Redesigning a minibinder for an iron-only hydrogenase system regulator

A phenylalanine sits on a loop of our target, a bacterial iron-only hydrogenase system regulator, and is the largest hydrocarbon side chain in the surrounding site. That site also takes in a largely polar helix and a strand running from an arginine to a histidine. The binder has 77 residues. All structures here, and all changes in binding, come from computation rather than measurement.

Target sequence, possibly one domain of the protein: MSQDNHYILGIHVDDRIKRASDVQQLLTDYGCNIKTRIGLHEVTGNFCAGFGLILLEMIGDADKIGELAKKLDAIEGVSIQQMVFEHP

Starting binder: DKLKRAREVAEELAKEYGLKILSLEKEEDNLYVAELEDKYGEEWIFEIYFLYPQGEPIIAVVIKTPSGFEIVAQFPN

In the starting model, binder Glu27 forms a salt bridge with target Lys18, while binder Glu28, Tyr49, Leu51 and Tyr52 meet the target helix between Ala20 and Thr28. Binder Gly68, Phe69 and Glu70 lie along target Thr36 to Gly39. Each step makes one or two replacements in the current lead, the best design so far.

Step 1. Binder Leu51 goes to Tyr and Val72 to Ala. The leucine rests against target Gln25 and Thr28, and the valine only grazes target Arg37. Our model estimates that the pair greatly diminishes binding. The variant cannot be placed reliably, so there are no new contacts to read. Tyrosine may crowd the helix, or alanine may leave the binder's sheet underpacked, but the effects cannot be separated. The starting design remains the current lead.

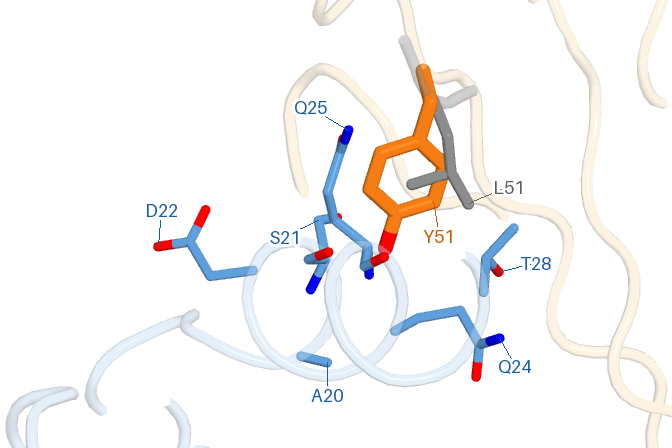
Leu51 to Tyr, overlaid on the earlier pose near target Gln24, Gln25 and Thr28, with the old side chain gray, the new one orange and target residues blue. These views use one predicted model apiece and draw its polar contacts as dashes; the discussion ignores those that don't recur across predictions.

Step 2. Binder Thr65, a loop residue with no lasting target contact, goes to Ser. The mutant is expected to bind far less avidly than the current lead. No dependable pose emerges, and the contacts do not explain why losing one methyl group should matter so much here. Threonine stays.

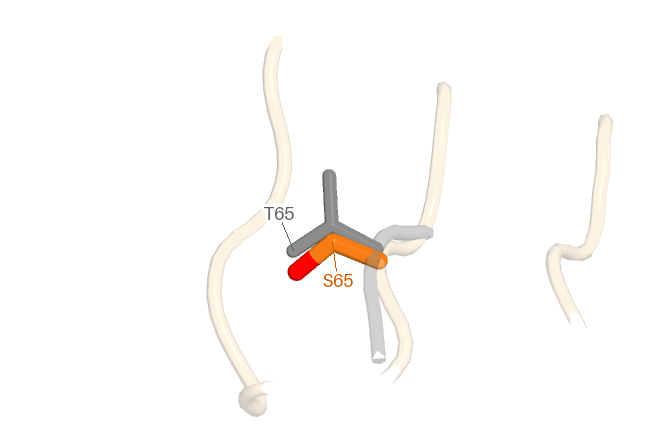
Thr65 to Ser, overlaid on the earlier pose, with no target residue near enough to draw.

Step 3. Binder Glu43, on a strand and making no persistent contact with the target, goes to Ile. With isoleucine in place, the target is predicted to be engaged less well than by the current lead. Ile43 reaches target Phe47, but binder Phe69 leaves target Thr36, and binder Glu70 loses its packing and backbone hydrogen bond with target Arg37. The new hydrophobic contact seems not to repay those losses, and it is not kept.

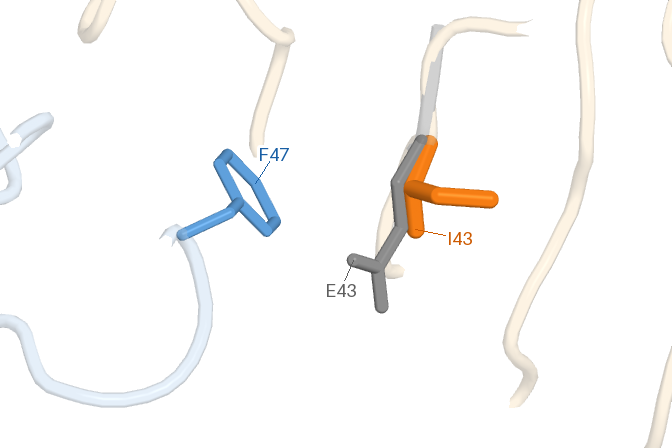
Glu43 to Ile beside target Phe47, with the old binder overlaid on the new pose.

Step 4. Binder Phe69, a loop residue lying against target Thr36 and Ile38, goes to Arg. Predicted affinity after the replacement stands above that of the current lead. Arg69 merely brushes target Thr36 and Arg37, so added contact does not account for the gain. Perhaps this position is partly exposed and suits a flexible chain whose charged tip can stay in water. Arg69 is carried forward.

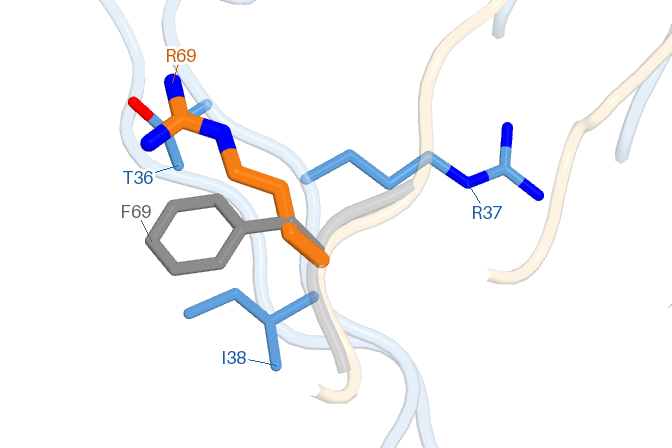
Phe69 to Arg near target Thr36, Arg37 and Ile38.

Step 5. Binder Ala60 goes to Gln and Glu70 to Asp. The alanine scarcely reaches target Thr28. The glutamate lies along target Arg37 to Gly39, with a salt bridge to Arg37 and hydrogen bonds to the backbone of Arg37 and Gly39. Benchmarked against the current lead, the variant ranks higher for predicted binding. The pose shifts: Gln60 hydrogen-bonds to target Gln24, and Asp70 pairs backbones with target Gly39, lies against Gly39 and Leu40, and hydrogen-bonds to His41. Binder Lys64 and Thr65 also reach His41, and binder Glu28 moves from target Lys18 to Arg19, while binder Leu51 and Val62 let go of target Thr28 and Arg37, respectively. The new alignment along the strand plausibly helps, though neither replacement can take sole credit. Both are kept.

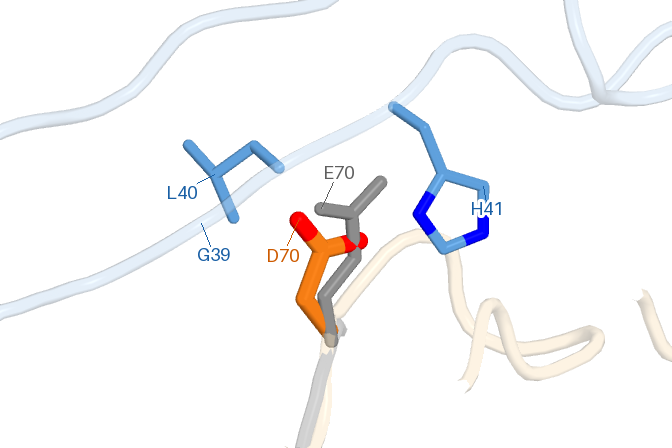
Glu70 to Asp beside target Gly39, Leu40 and His41, with the old binder overlaid on the new pose.

Step 6. Binder Glu28 goes to Asp. The glutamate sits against target Arg19 and Ala20 and hydrogen-bonds to the backbone of Ala20 and Ser21, as well as to the Ser21 side chain. With aspartate, the computed affinity for the target falls. Only a hydrogen bond to Ser21 survives. Backbone NH groups at the start of a helix welcome a carboxylate, and aspartate, one methylene shorter, probably cannot reach them. Glu28 stays.

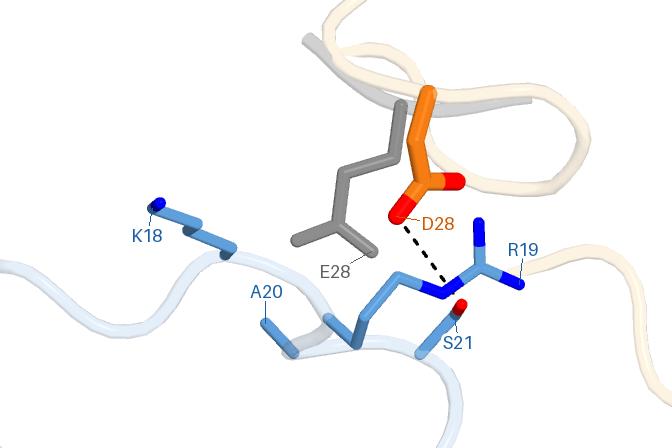
Glu28 to Asp near target Arg19, Ala20 and Ser21.

Step 7. Binder Tyr52, whose backbone hydrogen-bonds to target Gln25, goes to His. Our model estimates that this leaves binding about the same. His52 makes the same bond, which likely explains the tolerance, since a backbone contact can outlast a change of side chain. The current lead keeps its tyrosine.

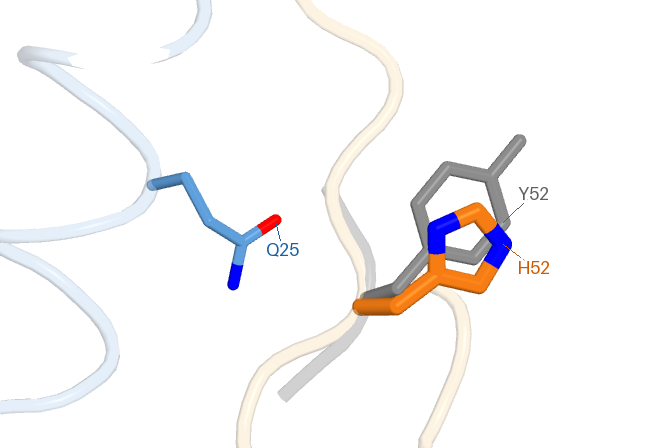
Tyr52 to His beside target Gln25.

Step 8. Binder Ile58, a strand residue without a consistent target contact, goes to Val. The mutant is predicted to bind much less avidly than the current lead. Val58 makes no consistent contact either, and the only change is that binder Glu28 regains target Lys18. That does not explain the drop; the missing carbon may matter to the binder's own packing. Ile58 is retained.

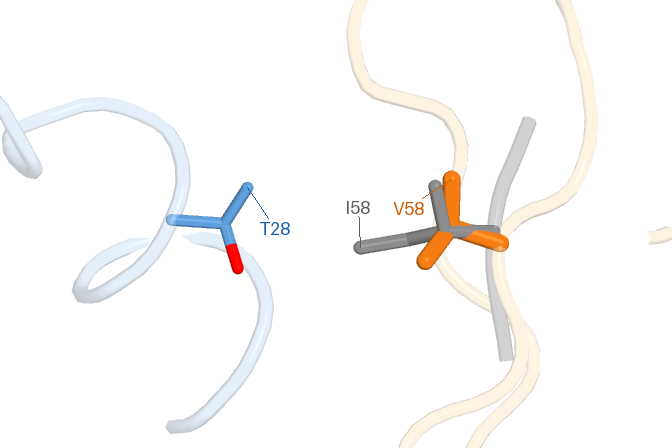
Ile58 to Val near target Thr28.

Step 9. Binder Asp70, which lies along target Gly39 and Leu40 and hydrogen-bonds to His41, goes to Gln. With glutamine in place, the target is expected to be engaged far worse than by the current lead. Gln70 preserves the backbone pairing with Gly39 but trades the His41 bond for one to the Leu40 backbone. Binder Gly68 also loses a backbone hydrogen bond to His41. In this pose, a short carboxylate seems to suit the histidine better than a longer, neutral amide. Asp70 stays.

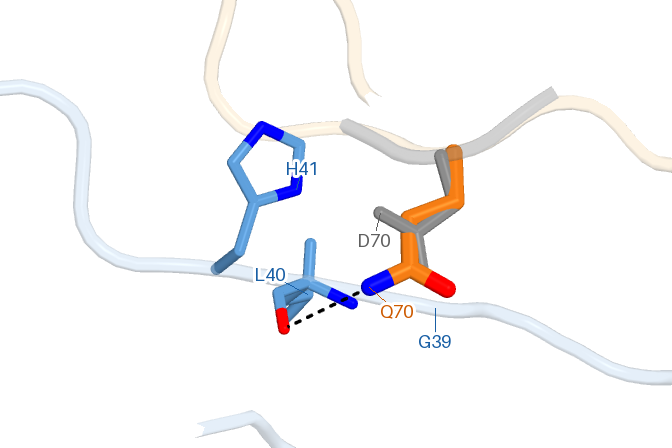
Asp70 to Gln beside target Gly39, Leu40 and His41.

Step 10. Binder Arg69, now resting on target Ile38, goes to Leu. Modelled affinity after the replacement stands far below that of the current lead. No trustworthy pose is found. Leucine looks a natural partner for isoleucine, yet like phenylalanine it fares worse than arginine, suggesting that this position needs a polar tip as well as hydrocarbon. Arginine remains.

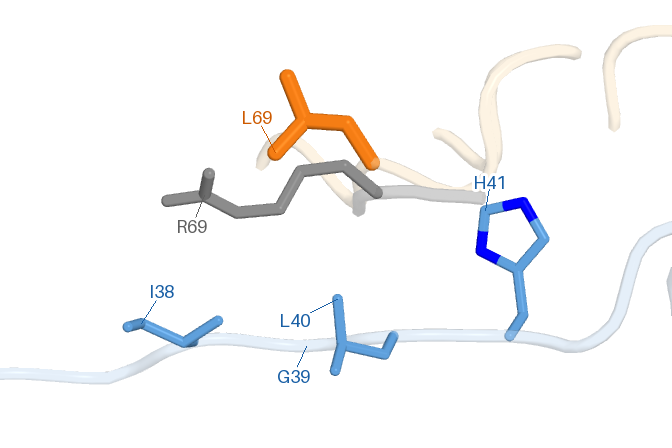
Arg69 to Leu, overlaid on the earlier pose near target Ile38 to His41.

Step 11. Binder Thr65 again goes to Ser, this time in a design where its backbone hydrogen-bonds to target His41. Benchmarked against the current lead, the variant ranks higher for predicted binding. Ser65 keeps that bond, while binder Gly68 loses its own to His41, so the contacts offer no clear reason. The contrast with step 2 suggests that the effect depends on context, since this loop has meanwhile come to meet the histidine. Ser65 joins the current lead.

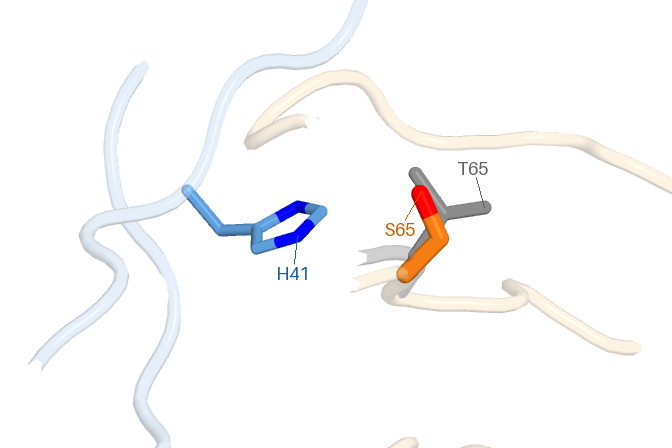
Thr65 to Ser beside target His41.

Step 12. Binder Asn30 goes to Gln and Arg69 to Ile. The asparagine just skims target Ser21, and the arginine now leans on target Leu40. With both replacements, the computed affinity falls steeply. The model cannot settle on a pose. Trouble with another purely hydrophobic residue at position 69 would agree with step 10, but Gln30 may contribute. Neither is adopted.

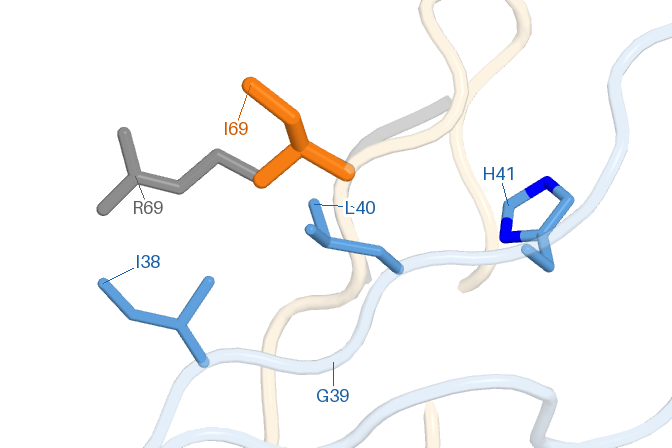
Arg69 to Ile near target Ile38 to His41.

Step 13. Binder Glu47, a strand residue that holds no regular contact with the target, goes to Ala. Our model estimates that this sharply diminishes binding. Ala47 comes just within reach of target Phe51, and binder Glu27 and Glu28 pick up contacts with target Lys18, none of which explains the loss. The glutamate may support the binder's sheet or contribute through longer-range charge effects. It stays.

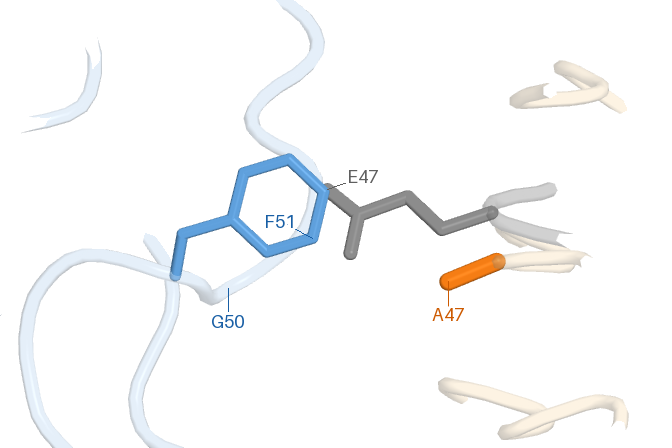
Glu47 to Ala near target Gly50 and Phe51.

Step 14. Binder Glu28 goes to Asp and Tyr49 to Trp. The glutamate caps the start of the target helix, and the tyrosine lies over target Ala20, Ser21 and Gln24. The double mutant is expected to bind far less avidly than the current lead. Its placement is too uncertain to interpret. Asp28 was already unfavorable alone, and the bulkier tryptophan may add crowding, though it is never tried by itself. Both are discarded.

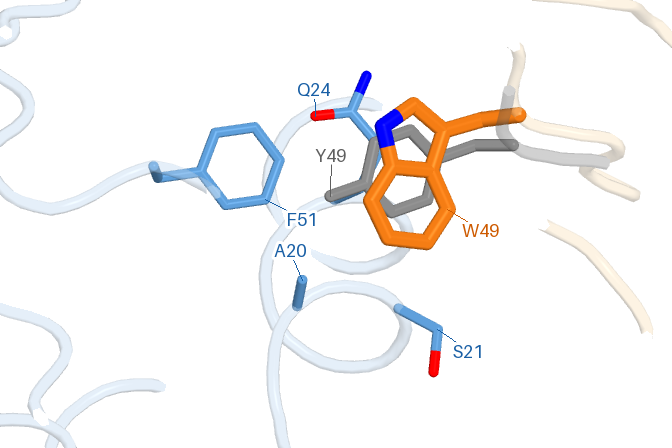
Tyr49 to Trp near target Ala20, Ser21, Gln24 and Phe51.

Step 15. Binder Arg69 goes to Ile and Asp70 to Glu. The arginine contacts target Leu40, while the aspartate pairs with target Gly39 and hydrogen-bonds to His41. With these in place, the target is predicted to be engaged much worse than by the current lead. No convincing pose results. Glutamate keeps the charge but may be too long for this alignment, and isoleucine again removes the polar tip. Either could be responsible, and neither is kept.

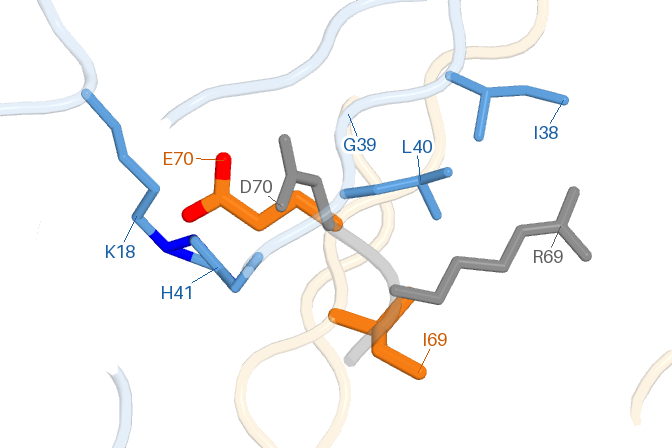
Arg69 to Ile and Asp70 to Glu near target Lys18 and Ile38 to His41.

Step 16. Binder Glu43, which by now touches target Phe47, goes to Pro. Predicted affinity after the replacement stands above that of the current lead. Pro43 nestles against target Gly45, Asn46 and Phe47. Binder Leu22 and Glu35 also close on Phe47, and binder Asp70 regains contact with target Leu40. Proline's compact ring may fit this loop without disturbing the strand contacts, as isoleucine appeared to do in the earlier pose. Pro43 is kept.

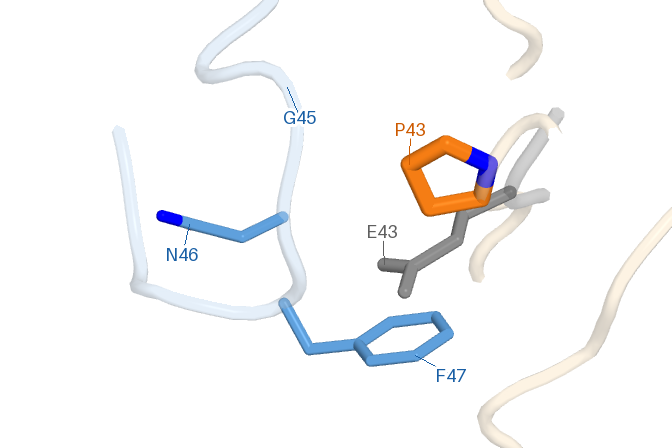
Glu43 to Pro beside target Gly45, Asn46 and Phe47.

The best design overall carries Glu43 to Pro, Ala60 to Gln, Thr65 to Ser, Phe69 to Arg and Glu70 to Asp. It is predicted to bind far better than the starting design, with a confidently modelled interface.

Final binder: DKLKRAREVAEELAKEYGLKILSLEKEEDNLYVAELEDKYGEPWIFEIYFLYPQGEPIIQVVIKSPSGRDIVAQFPN

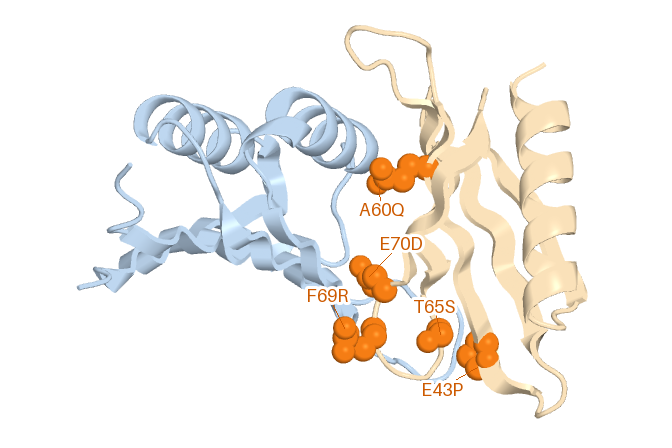
The final complex, with the target pale blue, the binder pale orange and side chains that differ from the start as orange spheres.

The predictions favor a binder that holds three parts of this target. At the helix, they favor a glutamate at binder position 28, long enough to reach the backbone of target Ala20 and Ser21. Binder Tyr49 and Leu51 cover the helix face, while position 52 contributes its backbone and accepts tyrosine or histidine.

Along the target strand, they favor backbone pairing from binder Gly68 and Asp70 to His41 and Gly39, a short carboxylate at position 70 for His41, and arginine at 69 over Ile38 and Leu40. Binder Ser65 suits the loop once it meets His41. Binder Gln60, introduced only alongside Asp70, ends up hydrogen-bonded to target Arg37. At target Phe47, they favor a compact proline at binder position 43, with binder Leu22, Glu35 and Ile45 around the ring.

The predictions weigh against shortening binder Glu28, lengthening Asp70, putting a purely hydrophobic side chain at 69, and trimming Ile58 or Glu47, even though those two make no lasting target contact. Larger aromatics at 49 and 51 also fare poorly, but only paired replacements test them.